Recognition of a bacterial plasmid stabilization protein by an antibody Fv

The surface that this antibody Fv covers on its target, a bacterial plasmid stabilization protein, spans helices, neighboring strands and a short loop near the N-terminus. It mixes aliphatic side chains with lysines, arginines and glutamates. Every statement about binding here, whether of structure or of outcome, comes from computed predictions rather than measurement.

Target sequence: MNSSENSTYKVQLLAQPRSYLKRVDRATQKRIATAIEAISANPVSGPNIKPLRGFTQKYRYRVGDIRIIYNVKIEERLIIIEVIGPRGDVYKK

Starting Fv: VH: QVQLVQSGAEVKKPGASVKVSCKAFGYDFILYRMHWVRQAPGQGLEWVGWIGPHSGGAKYAQKFQGRVTMTRDTSISTAYMELSRLRSDDTAVYYCARDALWLADYDLGVWGQGTMVTVSS VL: DIQMTQSPSSVSASVGDRVTIACRASQDIYKYLNWYQQRPGKAPQLLIYAASNLASGVPSRFSGSGSGTDFTLTINSLQPEDFATYYCQQGFSRSYTFGGGTKLEIK

Modelled complex:
């Protein structure tokens, strides 16, 4: 993915991520918001990013004990945040 | 309801600075970028920049780089825009606006009421 | 920066007319083009987002189309309340830009 300022992705949050953000404290909301900004700038590579095995366009971003699961729709320049939560809760549970 | 309420009109002399506030209501302030857009009398809309409330990181239009500073206070859900070294051609209505593309519901394109800043000698 | 060229700069039309306003981007912006209506003395209001989606409460006589670099706002059956200035705005890059505006005058 090109690193120009024109390569920033748009972000959509599904229902679970929105509900999760309502439940967590403000410090955790800020950490997650910072992570989402990082994802929008460079969604497919970085030290906190790994592709999910068995999926072609899904990735995981780590924020301490929290994982953010997202889908990258390249043709629409769109990132869909599908799940946010503790590591043990987000993988196939 | 989602709402943005701005500070009142300002009259300034050339060379001064102005700081406009924008208080947000009805949504999770830290999840959305806040934009600033100005409009000189009889002219079109001109994007000034945005601030991300979570980090305080901001991006400014090139013509304002070095003269504008955007900040926020997350404890009171308020964004600020400060423009320094004012010139007469900075006379404009300054709007804050929440990013329209972050919608998932009915509150798309929320704009503040605008703050008139007049710069005259 | 992405340049947004809007045409015409003004148009005069009668109630009931069909009016079309064009907006061109200097590079591919996918579908990330918004349209705003601004009535005199008021803040702008979102009409259309992501090229073709009507904002809440916007009458169905408004429509948007296009992708890539060429976009169109259409008003079918123009009404007196549609007297306003219309702006396109690209929301693709982190540095938003507006078109120059189209003033719609109704006779």
């Amino acid at each position: 993915m090109n690193s120009s300022e024109n390569s920033t992705y748009k972000v959509q949050l599904l229902a679970q991520p929105r509900s999760y953000l309502k439940r967590v404290d403000r410090a955790t909301q800020k950490r997650i918001a910072t992570a989402i900004e990082a994802i929008s700038a460079n969604p497919v590579s970085g030290p906190n990013i790994k592709p999910l095995r068995g999926f072609t366009q899904k990735y995981r971003y780590r924020v301490g004990d929290i994982r953010i699961i997202y889908n990258v729709k390249i043709e629409e320049r769109l990132i869909i945040i599908e799940v946010i939560g503790p590591r043990g809760d987000v993988y196939k549970k | 309801q989602v709402q943005l309420v701005q500070s009142g009109a300002e009259v300034k002399k050339p060379g001064a600075s102005v700081k406009v506030s924008c208080k947000a209501f009805g949504y999770d302030f830290i999840l959305y970028r806040m934009h600033w857009v100005r409009q000189a009398p009889g002219q079109g809309l001109e994007w000034v920049g945005w601030i991300g409330p979570h980090s305080g990181g901001a991006k400014y239009a090139q013509k304002f780089q070095g003269r504008v500073t955007m900040t926020r206070d997350t404890s009171i859900s308020t964004a600020y825009m400060e423009l320094s070294r004012l010139r007469s051609d900075d006379t404009a209505v300054y709007y804050c606006a929440r990013d329209a593309l972050w919608l998932a519901d009915y509150d798309l394109g929320v704009w503040g009421q605008g703050t008139m800043v007049t710069v005259s000698s | 920066d992405i340049q947004m060229t809007q045409s015409p700069s003004s148009v005069s039309a009668s109630v009931g007319d069909r009016v079309t306003i064009a907006c061109r981007a200097s590079q591919d912006i996918y579908k990330y083009l918004n349209w705003y209506q601004q009535r005199p003395g008021k803040a702008p209001q979102l009409l259309i987002y992501a090229a073709s989606n009507l904002a809440s409460g916007v009458p169905s006589r408004f429509s948007g189309s296009g992708s890539g670099t060429d976009f169109t706002l259409t008003i079918n059956s123009l009404q007196p309340e549609d007297f306003a200035t219309y702006y396109c705005q690209q929301g693709f890059s982190r540095s938003y830009t507006f078109g120059g505006g189209t003033k719609l005058e109704i006779k």

Residues are numbered sequentially along each chain, without an antibody numbering scheme. Binder residues carry the prefix VH or VL, and unprefixed residues belong to the target. Each step makes one or two replacements in the parent sequence, meaning the best design up to that point.

1. The VH H54W + VH A104T variant has a higher predicted affinity for the target than the starting Fv. In CDR-H2, the histidine lies against the helical residues A33, T34 and E37, whereas the tryptophan rests on A33. VH position 104 makes no consistent contact before or after, and VH I30 loses touch with Q29. These contacts do not explain the gain, and neither replacement can be credited alone. Both enter the parent sequence.

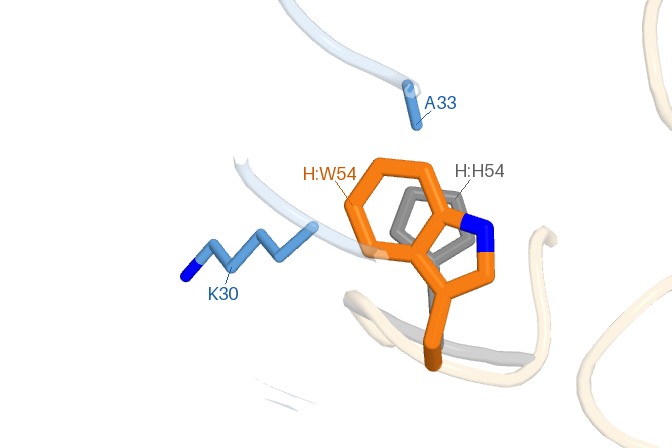
VH H54W near target K30 and A33, with the old binder laid onto the new pose, the old side chain gray, the new one orange and target residues blue. These views use one predicted model apiece and draw its polar contacts as dashes; the text counts only contacts that most of the models share.

2. VH L103E + VL Y32F is predicted to disfavor complex formation strongly. In the parent, VH L103 of CDR-H3 meets I36, while VL Y32 of CDR-L1 lies against K10 and E76 and hydrogen-bonds to the E76 backbone. The variant cannot be placed reliably on the target. Either a charge beside isoleucine or the missing hydroxyl could be responsible, and the pair is discarded.

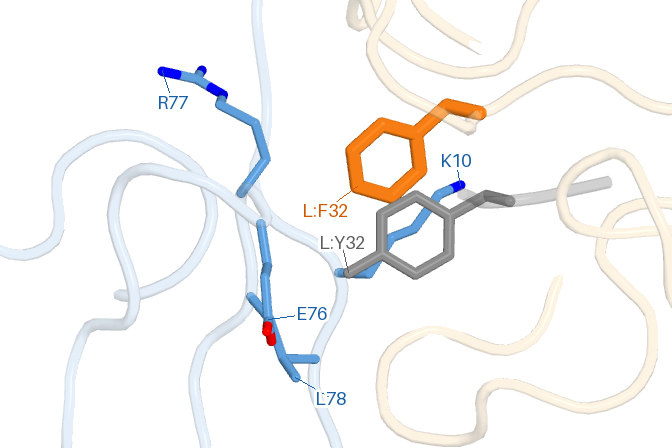
VL Y32F with target K10, E76, R77 and L78.

3. With the parent sequence as the baseline, VL S95Y leaves predicted affinity about level. The CDR-L3 serine has no stable partner; the tyrosine reaches N6, and VL F92 gains a contact with S7. Extra contact with this N-terminal stretch apparently adds little here, and the parent keeps its serine.

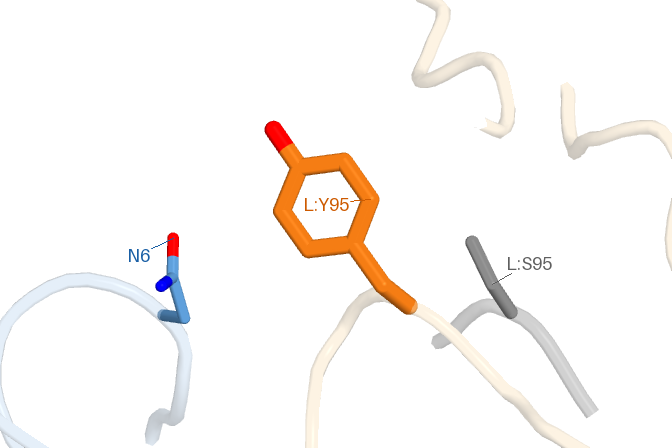
VL S95Y beside target N6.

4. Relative to the parent sequence, VH W102V + VL Y32E seems, as modelled, to disfavor complex formation greatly. VH W102 only grazes E37, while VL Y32 supplies both packing and a hydrogen bond. No dependable binding geometry emerges for the variant. Glutamate might be expected to pair with K10, but it gives up the ring and could be repelled by E76. The valine's share is unknown, and neither replacement is kept.

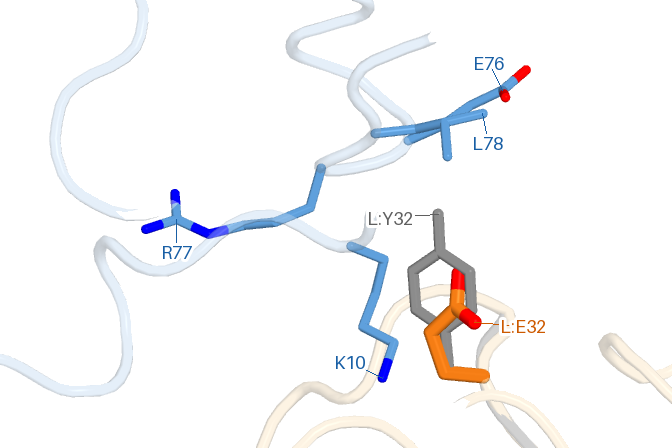
VL Y32E, laid onto the earlier design's pose, with target K10, E76, R77 and L78.

5. After VL Y30W + VL R94V, the binder is expected to hold the target far more loosely than the parent does. VL Y30 rests against R77, and VL R94, which lies against E5 and T8 in the starting Fv, forms a salt bridge with E37 in the current parent. The variant's orientation is uncertain. Valine cannot form that ion pair, and tryptophan may fit poorly beside R77, but the two effects cannot be separated. The parent stands.

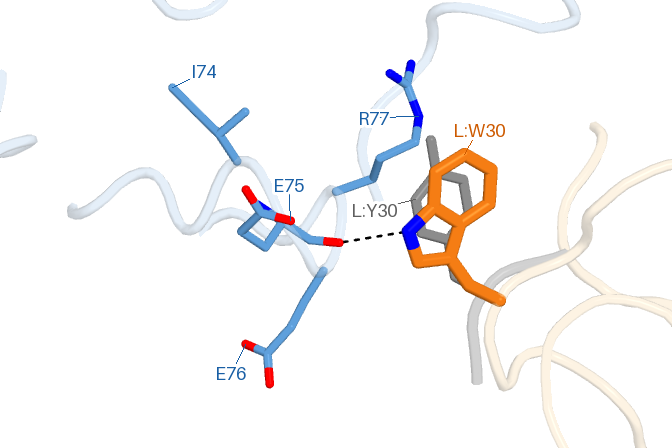
VL Y30W with target I74, E75, E76 and R77.

6. The VH W102Q + VL Y32K variant is predicted to engage the target much less strongly than the parent, and is set aside. It replaces both the tryptophan that brushes E37 and the tyrosine that meets K10 and E76, and its own contacts are unresolved. Lysine could be repelled by K10. Since both charges at VL position 32 accompany large losses, removal of tyrosine is the simpler inference, although VH position 102 also changes each time.

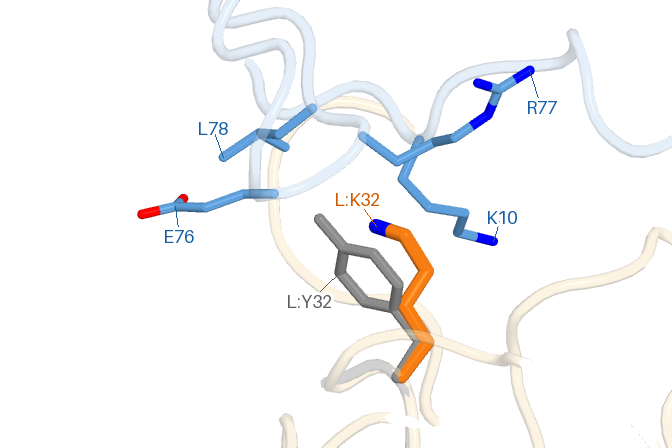
VL Y32K, laid onto the earlier design's pose, with target K10, E76, R77 and L78.

7. The computed affinity of the VH L31Y + VL Y30W variant is far lower than that of the parent. VH L31 of CDR-H1 normally touches L21, and VL Y30 touches R77. With both side chains enlarged, the Fv finds no well-defined position, perhaps because of crowding. VL Y30W is shared with step 5, which casts suspicion on it without isolating it. Neither replacement carries forward.

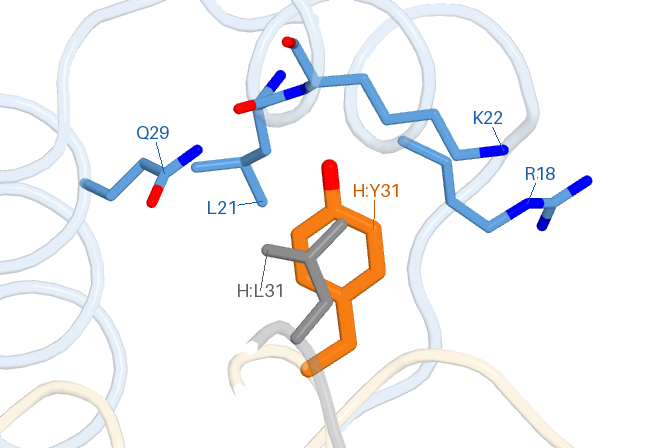
VH L31Y with target R18, L21, K22 and Q29.

8. VL Y32F alone is predicted to disfavor complex formation strongly. Phenylalanine retains the ring that lies against K10 and E76 in the parent and lacks only the hydroxyl, yet no trustworthy complex results. The hydrogen bond to the E76 backbone therefore appears important, plausibly because such directional bonds help fix the register of an interface. This replacement could by itself account for the loss in step 2. Tyrosine stays.

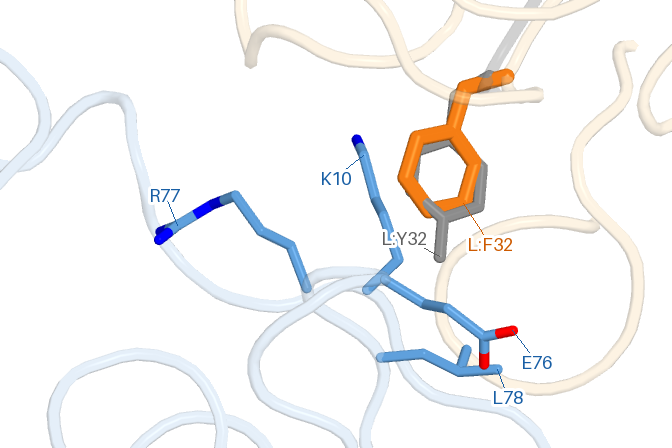
VL Y32F beside target K10, E76, R77 and L78.

9. Against the parent as baseline, VH W54H + VL Y32F sharply lowers predicted affinity. The tryptophan on A33 reverts to histidine, the hydroxyl directed at E76 is again absent, and the binding mode is undetermined. Because VL Y32F is so damaging alone, the result says little about VH position 54. The parent is unchanged.

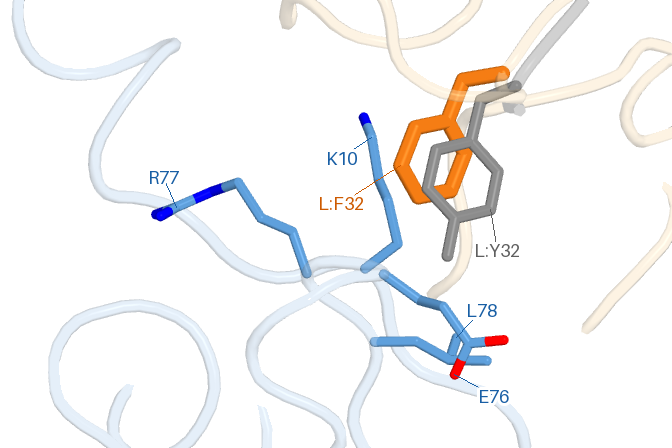
VL Y32F and the target residues K10, E76, R77 and L78.

10. Relative to the parent sequence, VL R94Y seems to disfavor formation of the modelled complex. The CDR-L3 arginine pairs with E37, whereas the tyrosine variant has no reliable placement. Loss of the positive charge is a reasonable explanation, and it also fits the valine in step 5. Arginine is retained.

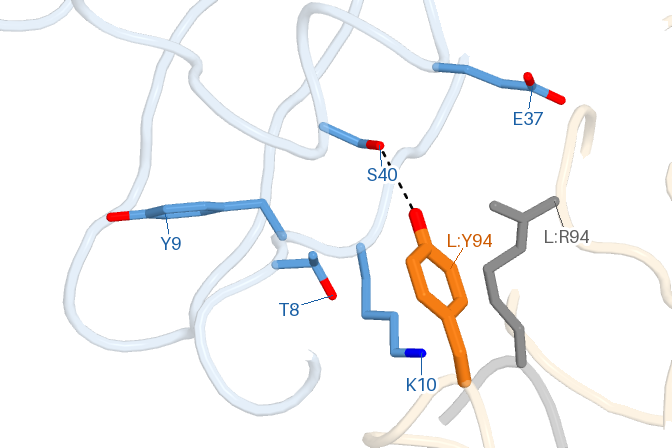
VL R94Y with target T8, Y9, K10, E37 and S40.

11. After VH W102P + VH L103F, the binder is expected to hold the target about as tightly as the parent does. Proline meets R18, where tryptophan only skims E37. Phenylalanine keeps the leucine's contact with I36 and adds L13, L21 and A33. The Fv also shifts, and VH Y106 comes against K10. The broader hydrophobic contact brings no evident net benefit, possibly because the shift has a cost, and the pair is not adopted.

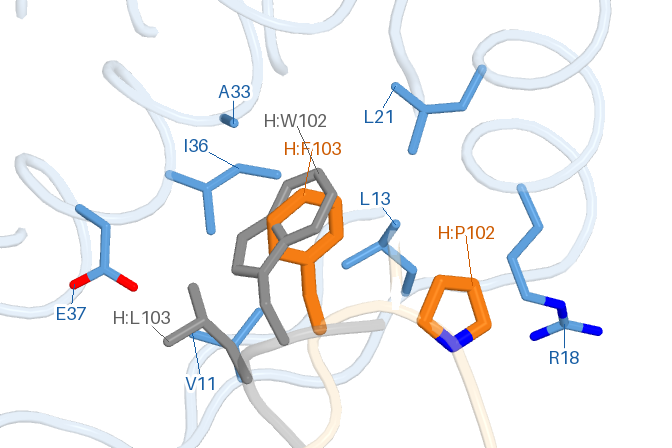
VH W102P + VH L103F with target residues including L13, R18, L21, A33 and I36.

12. The VH G52L variant is predicted to engage the target more strongly than the parent. The CDR-H2 glycine has no persistent contact, and leucine itself only just reaches E37. The clearer changes lie elsewhere: VH L31 gains Q29, and VH W102 settles against L21 and I36. Leucine may therefore act indirectly, filling space or restricting the backbone so that neighboring loops sit better. It joins the parent sequence.

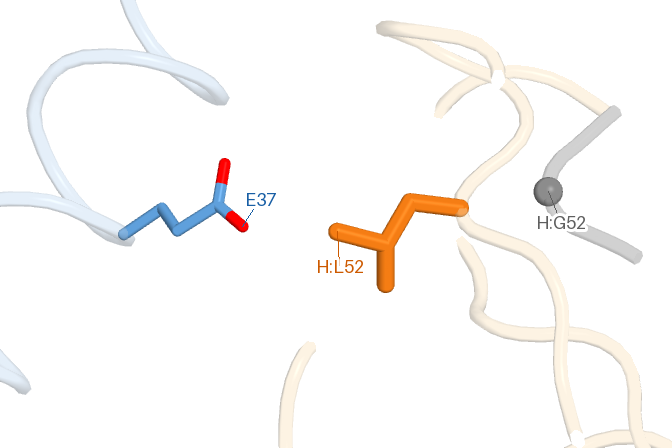
VH G52L beside target E37.

13. Compared with the new parent, the VH W54K + VL Y30D variant has a far lower computed affinity. VH W54 now both rests on A33 and hydrogen-bonds to E37, while VL Y30 lies against R77. Each new charge could in principle find an opposite one, at E37 and R77 respectively, but no convincing arrangement appears. Charge matching seems a poor substitute for at least one of these rings, and both are kept.

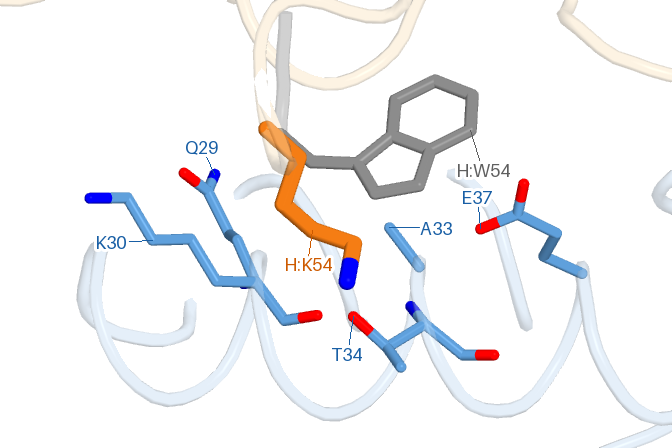
VH W54K, laid onto the earlier design's pose, with target Q29, K30, A33, T34 and E37.

14. VH W102P + VL S95Y likely favors complex formation, according to the prediction. Proline exchanges the tryptophan's contacts with L13, L21 and I36 for one with R18, while VH L31 picks up L21 and VH L103 picks up A33. VL S95 grazes E5, and its replacement has no steady partner. Proline may shape CDR-H3 so that the leucines fit better, but its contribution is not isolated. Both replacements appear in earlier neutral steps, which suggests that context matters. Both enter the parent sequence.

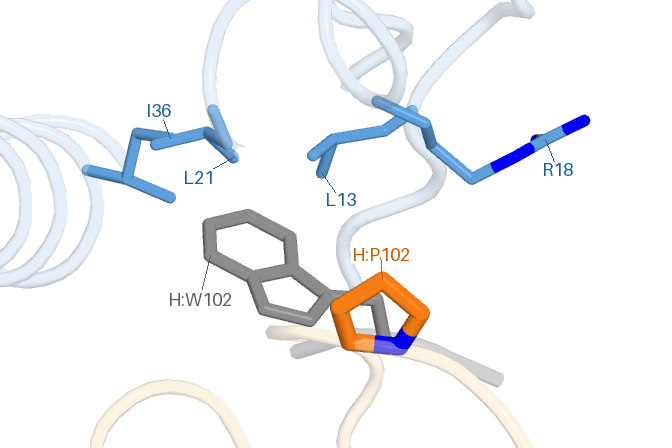
VH W102P with target L13, R18, L21 and I36.

15. With this parent as the baseline, VL Y30D lowers predicted affinity. Tyrosine lies against R77, whereas aspartate forms no lasting contact despite its complementary charge. VL Y32 also loses its hydrogen bond to the E76 backbone, and VL F92 parts from R77. The ring thus seems to support a cluster of light-chain contacts, and it stays in place.

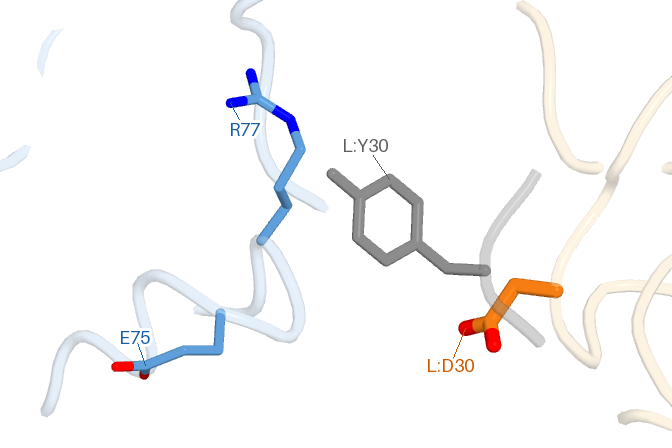
VL Y30D with target E75 and R77.

16. Relative to the parent sequence, VH P102D + VH D105Q seems to disfavor formation of the computed complex. The new aspartate turns the proline's contact with R18 into a salt bridge, and VH T104 reaches Q12. However, glutamine loses the packing and backbone hydrogen bond that VH D105 makes with K10, and VH L103 leaves A33. These losses, perhaps with added loop flexibility, appear to outweigh the new ion pair. Neither replacement can be blamed alone, and both are dropped.

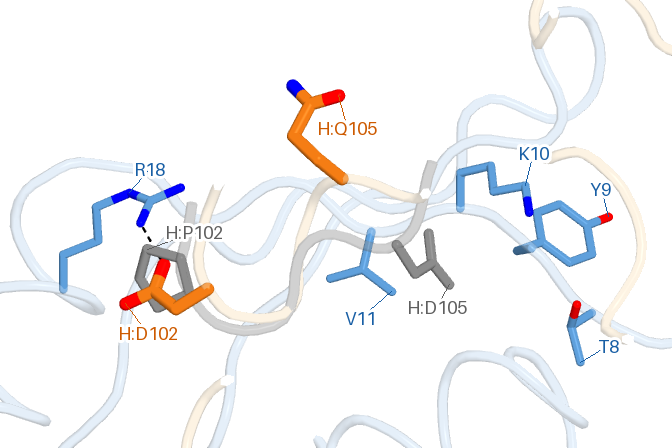
VH P102D + VH D105Q with target T8, Y9, K10, V11 and R18.

17. After VL G91E, the binder is expected to hold the target far more loosely than the parent does. Glutamate preserves the glycine's backbone hydrogen bond to K10, but the neighboring one from VL F92 disappears. New contacts of VH L103 with L21 and I36 do not compensate. A side chain here probably disturbs the way the CDR-L3 backbone meets the lysine, even when its charge is complementary. Glycine is retained.

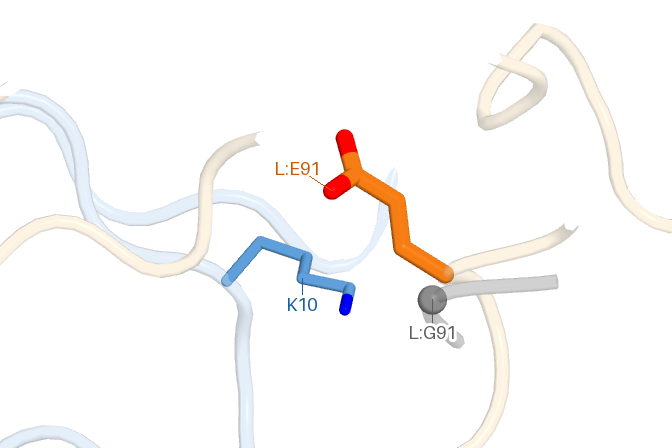
VL G91E beside target K10.

The best design overall is the one from step 14, which carries VH G52L + VH H54W + VH W102P + VH A104T + VL S95Y. It is predicted to bind far better than the starting Fv, and its interface is modelled with confidence.

Final Fv: VH: QVQLVQSGAEVKKPGASVKVSCKAFGYDFILYRMHWVRQAPGQGLEWVGWILPWSGGAKYAQKFQGRVTMTRDTSISTAYMELSRLRSDDTAVYYCARDALPLTDYDLGVWGQGTMVTVSS VL: DIQMTQSPSSVSASVGDRVTIACRASQDIYKYLNWYQQRPGKAPQLLIYAASNLASGVPSRFSGSGSGTDFTLTINSLQPEDFATYYCQQGFSRYYTFGGGTKLEIK

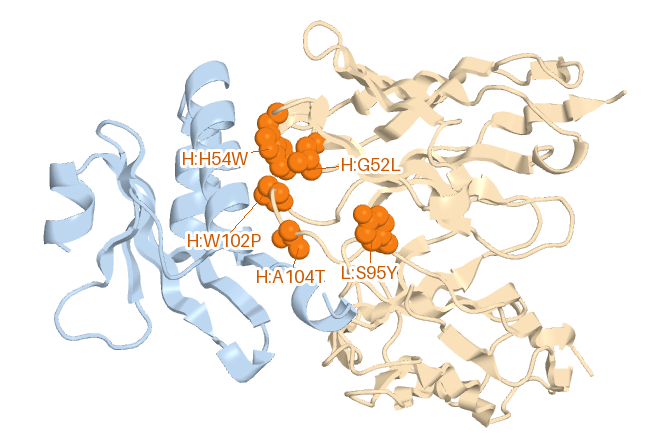
The whole final complex, with the target pale blue, the binder pale orange and the side chains that differ from the start as orange spheres.

The predictions favor a binder that surrounds K10 and holds the region of E76 and R77. K10 forms hydrogen bonds with the backbones of VL G91, VL F92 and VH D105, and lies against VL Y32 and VH Y106. Single replacements support glycine at VL 91, tyrosine with its hydroxyl at VL 32, and tyrosine at VL 30, which shares R77 with VL F92. Arginine is also preferred at VL 94, although its salt bridge is not among the final contacts.

Around the target's helices, the favored side chains are largely nonpolar. VH I30 meets R26, Q29 and K30; VH L31 meets L21 and Q29; and VH L103 spans L13 and A33. VH W54 covers K30 and A33 and hydrogen-bonds to E37, while VH P102 rests on R18, though the evidence for these two comes from paired replacements. Leucine at VH 52 helps on its own, apparently by supporting other contacts.

The predictions argue against trading the interface tyrosines for charged residues merely because an opposite charge lies nearby. They also argue against accepting a new salt bridge or wider hydrophobic contact at the price of the backbone hydrogen bonds to K10.